The starting design is a 92-residue helical minibinder, and it sits against a DUF6876 domain-containing protein from Entomobacter blattae. Every structure and outcome here is computed, and none has been measured.

Target sequence: MTLQEFITLDAELKQFSTMGPRSRYLFDMTISEGVKYFADETGCFWLLDEVTLNQHRNGIYSKSYQLWNLTISPLDRTKASLCCFNRNNQLLFRKVIERELFPLETMELIVLSNTIMLPTEYH

Starting design: EEEEEEEAAGEDDEEKIEILDEMIDLLLKILRKMRKLAGNNSEDVKDARKELKKFKKKFKKFYDDDVSNRELKRGLKLLKKLNKKVSKILAQ

This is the structural model for those sequences.
Amino acid sequence: MTLQEFITLDAELKQFSTMGPRSRYLFDMTISEGVKYFADETGCFWLLDEVTLNQHRNGIYSKSYQLWNLTISPLDRTKASLCCFNRNNQLLFRKVIERELFPLETMELIVLSNTIMLPTEYH
Amino acid sequence: EEEEEEEAAGEDDEEKIEILDEMIDLLLKILRKMRKLAGNNSEDVKDARKELKKFKKKFKKFYDDDVSNRELKRGLKLLKKLNKKVSKILAQ
């Protein structure tokens, strides 16, 4: 993704300030309008798969609020760190992604109950 | 105060968790590979899509309390075979 494409996407994502109509995703998860737009524009459905399937690890699904952060490793750009935090910023889960599958340097998603949303949609 | 006896279920539960974790990892790998095959209409890819769809319908049931380790191991074996199949298709 070029710098201009990233700046445009970032500006577009900030326009999603409420969840809007929710869409069904895998299993019992739903995604917000902004998350659907992000996945459609970037093709990064694999990130939503990671969030969805890892709900069953480390008691994560029992946490009504979850912050998911994906950040490309500064030392090895073929790797990224996916982390899940609770409301108190305590780490619940961390996974290293072995291949570069993500066109951005970082991305955050919030899970509230069973809905994945953008930080700008959480109030 | 009152003493309570606890049932020991540790080894069986730990094995189930390990199998489920491996199934999650495999399913994630398969999903990524199948997305790379979007638009491919070969019979092998169509068969793999059907297998994946069938497995996705069953996946939540593997977390039911009454699922045996044998059922989980069979599910894991099916995912391992599907992952190998999709990997071969993708490599062509």

The binder's first helix lies across a helical stretch of the target. Binder Ile24, Leu27 and Leu28 gather around target Leu53, while Leu28 and Leu31 touch target Asp49. At one end, binder Asp21 and Asp25 form salt bridges with target Arg57, and Asp25 also pairs with Lys95. At the other, binder Arg35 pairs with target Asp49, hydrogen-bonds to Tyr25 and rests on Phe45. From the second helix, Phe59 meets target Phe27 and Leu53, Lys60 pairs with target Asp28, and Tyr63 leans on target His56.

Each candidate is built from, and compared with, the best design so far, called the working design. Changes always name binder residues.

Q: Lys85, in the third helix, has no steady contact with the target. What does changing Lys85 to Arg do?

A: The candidate ranks higher and becomes the working design. Arg85 keeps the positive charge and makes no steady contact either, so the interface does not explain the gain.

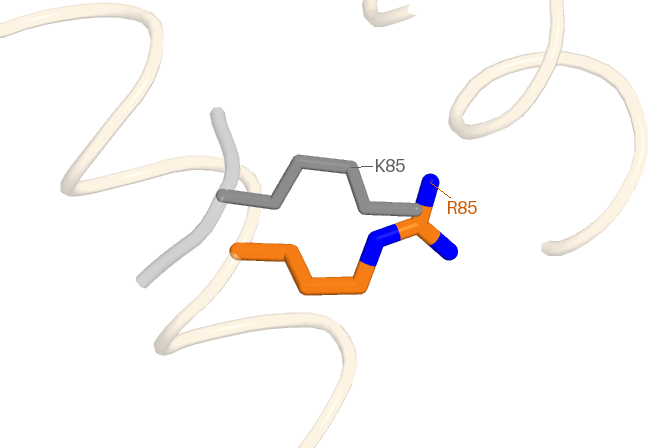
Lys85 to Arg, with the old side chain gray and the new one orange; target residues, blue in these close-ups, are too distant to appear here. Throughout, dashed lines are the polar contacts of just the one model drawn; the text follows the consensus of the predictions, so the two can differ.

Q: Ile24 rests against target Leu53 and Arg57. How does Ile24 to Val fare?

A: Predicted binding is weaker, and Ile24 stays. Val24 still touches Leu53 but trades Arg57 for His56, to which binder Asp21 now hydrogen-bonds. Valine is one carbon smaller and probably fills the space between Leu53 and Arg57 less well.

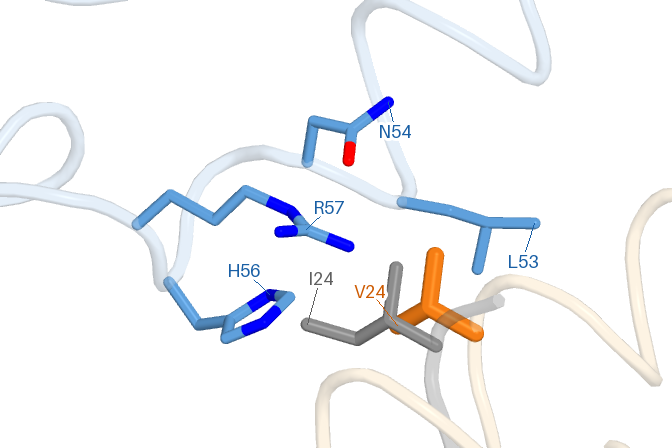
Ile24 to Val, beside target Leu53, His56 and Arg57.

Q: At that same spot between target Leu53 and Arg57, what about Ile24 to Tyr?

A: This one ranks far lower and is dropped. The model cannot place the binder with confidence, so there are no new contacts to read. A large, rigid ring may not fit, and together with valine this suggests a space suited to isoleucine's size.

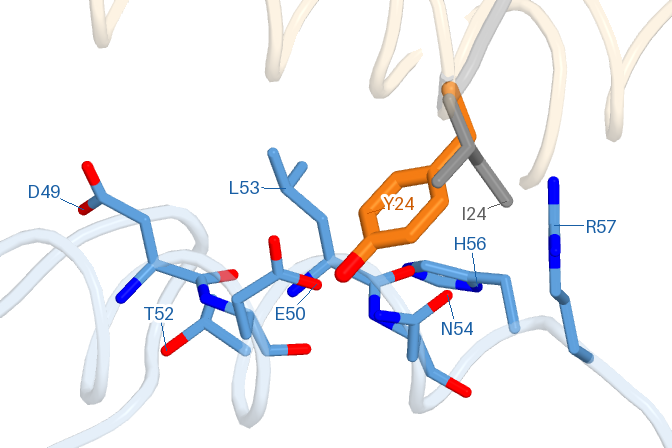
Ile24 to Tyr, with the variant laid onto the earlier pose near target Leu53, Asn54, His56 and Arg57.

Q: In the working design, Asp25 forms a salt bridge with target Arg57. What follows from Asp25 to Trp?

A: Predicted binding is much weaker, so Asp25 remains. No reliable arrangement of the complex emerges. Tryptophan removes a negative charge facing a basic part of the target and adds considerable bulk, and either could be responsible.

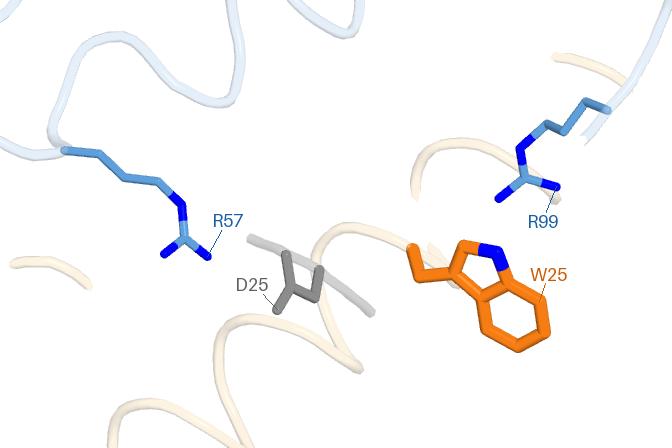
Asp25 to Trp, with target Arg57 and Arg99.

Q: Lys56, in the second helix, lies against target Phe27. Does Lys56 to Arg make a difference?

A: It does: the candidate ranks lower and is set aside. Arg56 touches the same ring, so the contacts give no clear reason. Its broader charged tip may be harder to accommodate there.

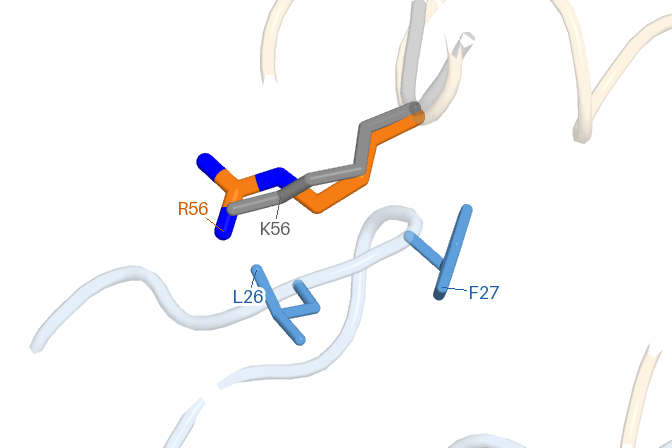
Lys56 to Arg, next to target Leu26 and Phe27.

Q: Starting again from the lysine against target Phe27, how does Lys56 to Leu compare?

A: Predicted binding is stronger, and Leu56 joins Arg85 in the working design. Leucine keeps the Phe27 contact, and binder Lys60 now touches that ring too. A nonpolar side chain plausibly suits this aromatic neighbour better than either charged one.

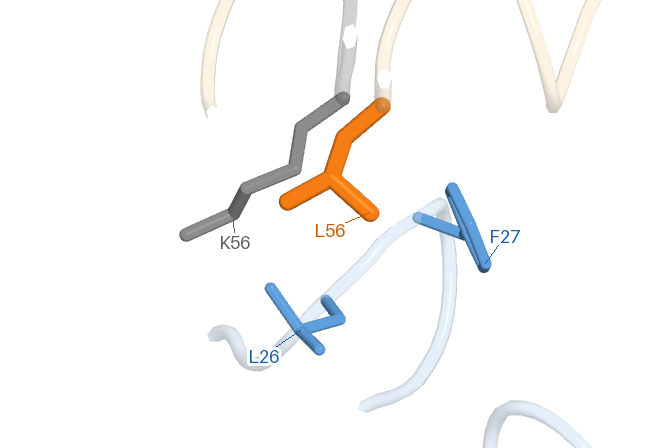
Lys56 to Leu, next to target Leu26 and Phe27.

Q: Glu6 has no steady target contact, while Tyr63 leans on target His56. What happens with Glu6 to Ser and Tyr63 to Lys together?

A: The ranking is about the same, and neither change is kept. Ser6 makes no steady contact, Lys63 still meets His56, and binder Phe59 now does so too. The carbon chain of lysine may be an adequate stand-in for the ring.

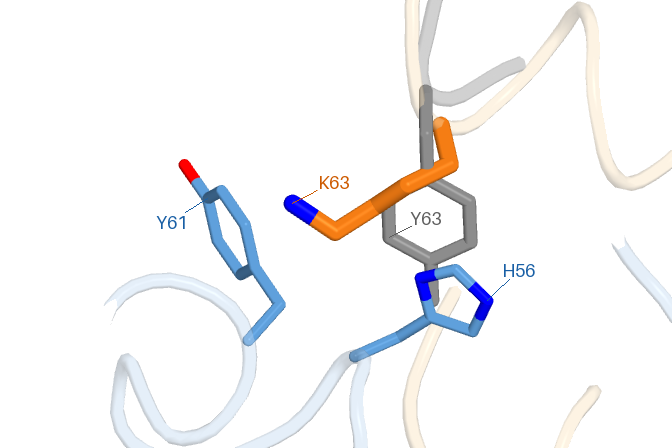
Tyr63 to Lys, near target His56 and Tyr61.

Q: Asp21 holds target Arg57 through a salt bridge, packing and a backbone hydrogen bond, and Ile24 touches Leu53 and Arg57. What comes of Asp21 to Trp with Ile24 to Met?

A: The pair ranks far lower and is discarded. Where the binder sits becomes uncertain. Altering both residues beside Arg57 may disrupt the fit there, but their separate effects cannot be told apart.

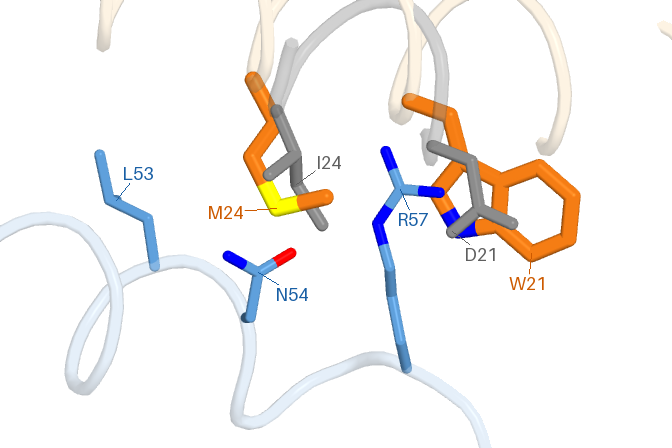
Asp21 to Trp and Ile24 to Met, with target Leu53, Asn54 and Arg57.

Q: Leu27 touches target Leu53, and Arg32 lies on target Trp46 while pairing with Glu100. How do Leu27 to Arg and Arg32 to Lys fare together?

A: Predicted binding is far weaker, and the working design stands. This candidate also lacks a trustworthy placement. A charge beside nonpolar Leu53 could be costly, and lysine lacks the flat tip that lets arginine lie on a ring, but neither change is tested alone.

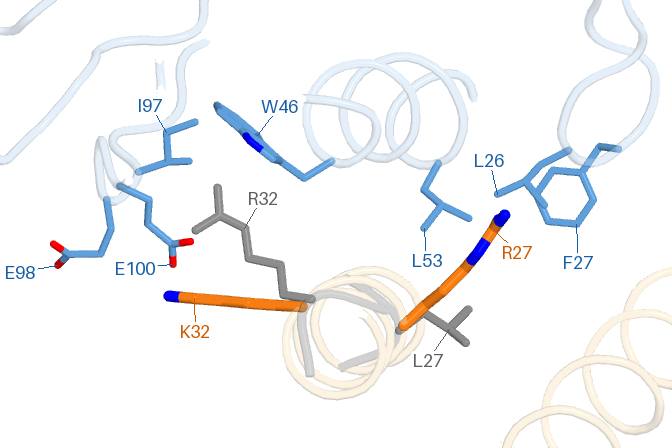
Leu27 to Arg and Arg32 to Lys, with the variant laid onto the earlier pose near target Phe27, Trp46, Leu53 and Glu100.

Q: Asp21 pairs with target Arg57, and Leu28 spans target Asp49, Glu50 and Leu53. What is the effect of Asp21 to Tyr with Leu28 to Val?

A: The candidate ranks much lower, so both original residues stay. Tyr21 loses the salt bridge, though it keeps the packing and backbone hydrogen bond with Arg57 and adds a hydrogen bond to the backbone of target Asn58. Val28 no longer reaches Asp49. Poorer filling at 28, valine's lower liking for helices or the bulk at 21 could each contribute.

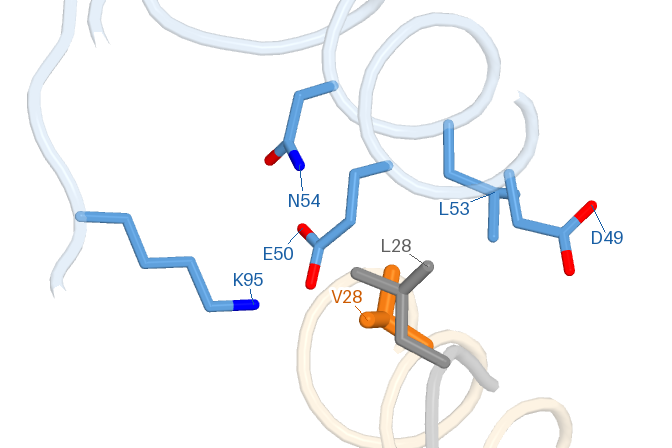
Leu28 to Val, facing target Asp49, Glu50 and Leu53.

Q: Arg32 sits on target Trp46 and forms a salt bridge with Glu100. What does reversing its charge, Arg32 to Glu, bring?

A: It brings weaker predicted binding, and Arg32 is retained. Glu32 gives up both partners and pairs with target Arg99 instead, while binder Phe59 picks up His56. The new salt bridge apparently does not make up for what arginine supplies.

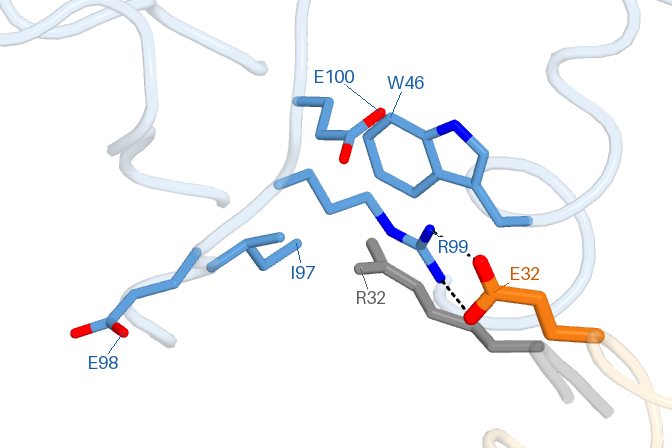
Arg32 to Glu, among target Trp46, Arg99 and Glu100.

Q: With Arg32 against target Trp46 and Glu100, and Tyr63 against His56, what about Arg32 to Gly plus Tyr63 to Lys?

A: This combination ranks lower and is not adopted. Gly32 has no steady target contact, while Lys63 and binder Phe59 both touch His56. Because Lys63 appears in an earlier candidate that ranks about level, glycine is the likelier cause: it removes the side chain and may loosen the helix.

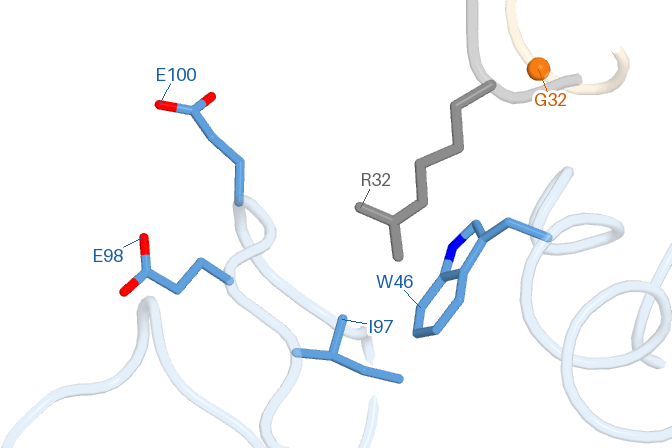
Arg32 to Gly, near target Trp46, Glu98 and Glu100.

Q: Leu31 touches target Asp49, while Lys60 lies on target Phe27 and pairs with Asp28. What results from Leu31 to Met and Lys60 to Gly?

A: The candidate ranks higher, and both changes enter the working design. Met31 reaches Leu53 as well as Asp49, Gly60 has no steady contact, and binder Asp25 regains its salt bridge with target Lys95. The longer, flexible methionine may fill the interface better, though neither change can be credited alone. The contacts of Lys60 appear dispensable in this combination.

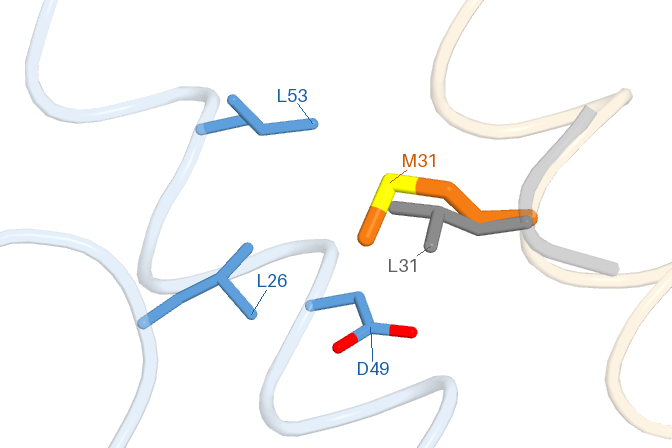
Leu31 to Met, with target Leu26, Asp49 and Leu53.

Q: Lys36, in the first helix, forms a salt bridge with target Glu100. How does Lys36 to Glu turn out?

A: Predicted binding is weaker, so the lysine stays. Glu36 finds no steady partner. Elsewhere, binder Asp25 loses Lys95 and binder Leu27 gains a contact with Leu53. As at position 32, a positive charge seems to suit the neighbourhood of Glu100 better than a negative one.

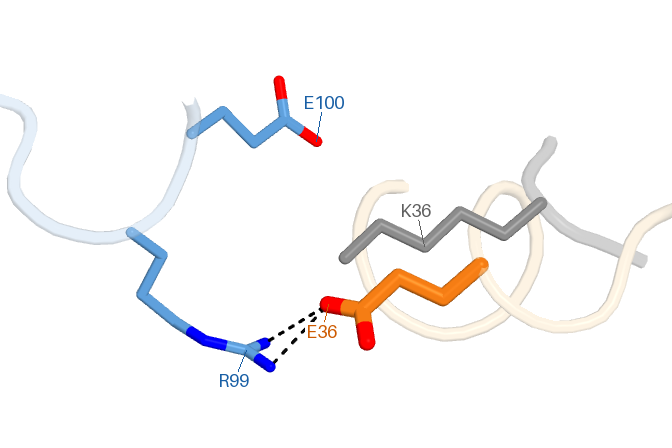
Lys36 to Glu, near target Arg99 and Glu100.

Q: Asp21 has its salt bridge, packing and backbone hydrogen bond with target Arg57. What does the uncharged counterpart, Asp21 to Asn, do?

A: Predicted binding is essentially unchanged, and the working design keeps Asp21. Asn21 preserves the hydrogen bond and packing without the salt bridge. Binder Ile24 slips off Arg57, and Leu27 touches Leu53. Size and hydrogen bonding seem to count for more than charge here, so lost charge alone is unlikely to explain the tryptophan and tyrosine candidates.

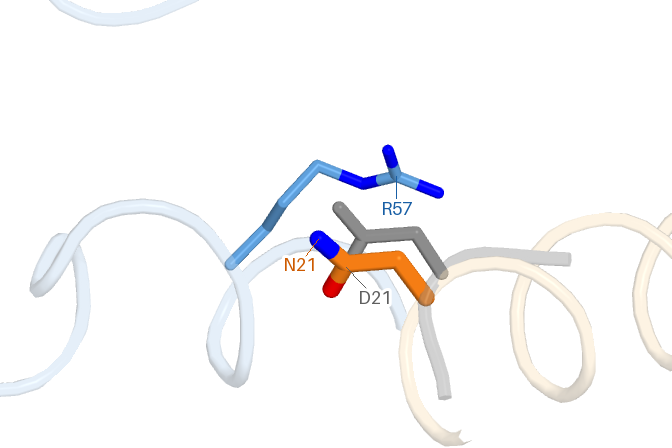
Asp21 to Asn, beside target Arg57.

Q: Tyr63 rests on target His56, and Ile89, in the third helix, has no steady target contact. What about Tyr63 to Lys with Ile89 to Leu?

A: The candidate ranks about level, and neither change carries forward. Lys63 again meets His56, Leu89 has no steady partner, and binder Leu27 touches Leu53. This supports the idea that position 63 need not be aromatic.

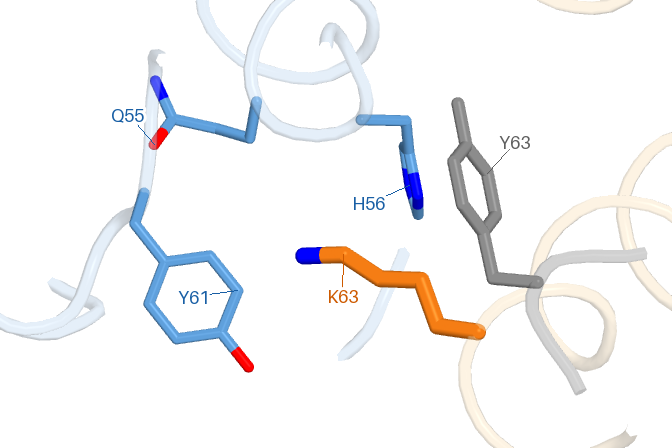
Tyr63 to Lys, with the old binder laid onto the new pose near target Gln55, His56 and Tyr61.

Q: Asp25 pairs with target Arg57 and Lys95, whereas Leu37 makes no steady target contact. How do Asp25 to Glu and Leu37 to Met compare?

A: Predicted binding holds roughly steady, leaving the working design as it is. Glu25 keeps both salt bridges and also lies along Lys95, while Met37 has no steady contact. Binder Leu27 touches Leu53, and Arg32 gains a salt bridge with target Glu50 but loses a hydrogen bond to the Glu98 backbone. Either acid seems to serve at 25, probably because its long, flexible partners can adjust.

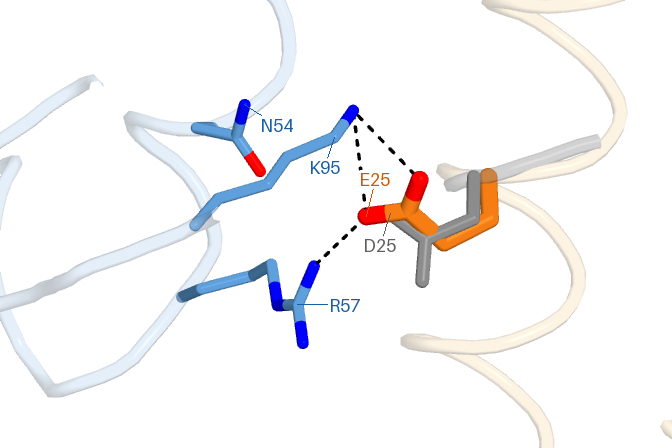
Asp25 to Glu, with target Asn54, Arg57 and Lys95.

Q: Asp21 both pairs with target Arg57 and makes a backbone hydrogen bond with it. What happens with Asp21 to Pro?

A: It ranks lower, and Asp21 stays. Pro21 only grazes Arg57, with no hydrogen bond or salt bridge, although binder Leu27 touches Leu53. Since asparagine manages without the charge, the likelier costs are the lost hydrogen bond and packing, along with proline's tendency to distort a helix.

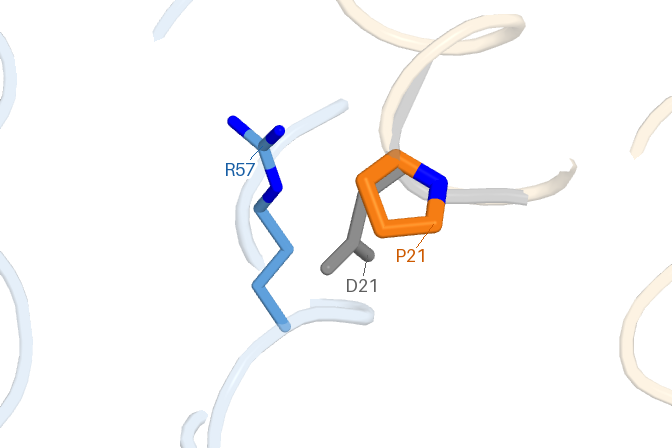
Asp21 to Pro, beside target Arg57.

The best design overall carries Leu31 to Met, Lys56 to Leu, Lys60 to Gly and Lys85 to Arg. It ranks far higher than the start, and its interface is predicted with confidence.

Final design: EEEEEEEAAGEDDEEKIEILDEMIDLLLKIMRKMRKLAGNNSEDVKDARKELKKFLKKFGKFYDDDVSNRELKRGLKLLKKLNKRVSKILAQ

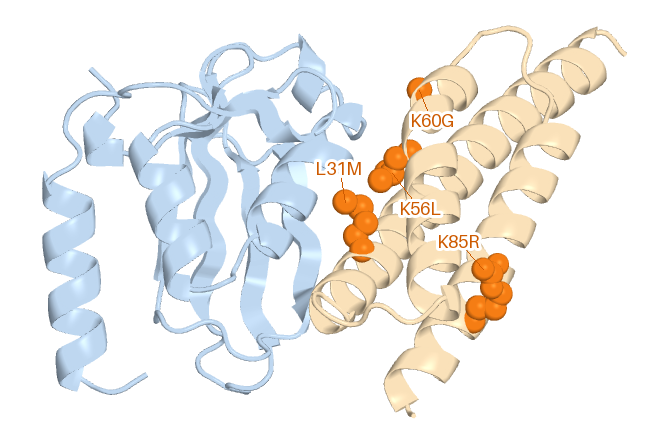
The whole final complex, with the target pale blue, the binder pale orange and the side chains that differ from the start as orange spheres.

The predictions favor a binder whose first helix carries the interface, with a nonpolar middle and charged flanks. Around target Leu53 and Asp49, they favor isoleucine at 24, leucine at 28 and methionine at 31, although the evidence for the latter two comes from paired changes. Toward target Arg57 and Lys95, they favor a small hydrogen-bonding residue at 21, aspartate or asparagine, and either acid at 25. Toward target Trp46 and Glu100, they favor arginine at 32 and lysine at 36. Arg35, never varied, ties together target Tyr25, Phe45, Trp46 and Asp49.

In the second helix, Phe59 and Tyr63 cover target His56, and lysine seems acceptable at 63. Leucine is preferred to lysine or arginine at 56, though its contact with Phe27 is not among those in the final model. The predictions argue against valine or tyrosine at 24, tryptophan at 25, proline at 21 and acids at 32 or 36. On the less certain evidence of paired changes, they also discourage large rings at 21, arginine at 27, valine at 28 and glycine at 32.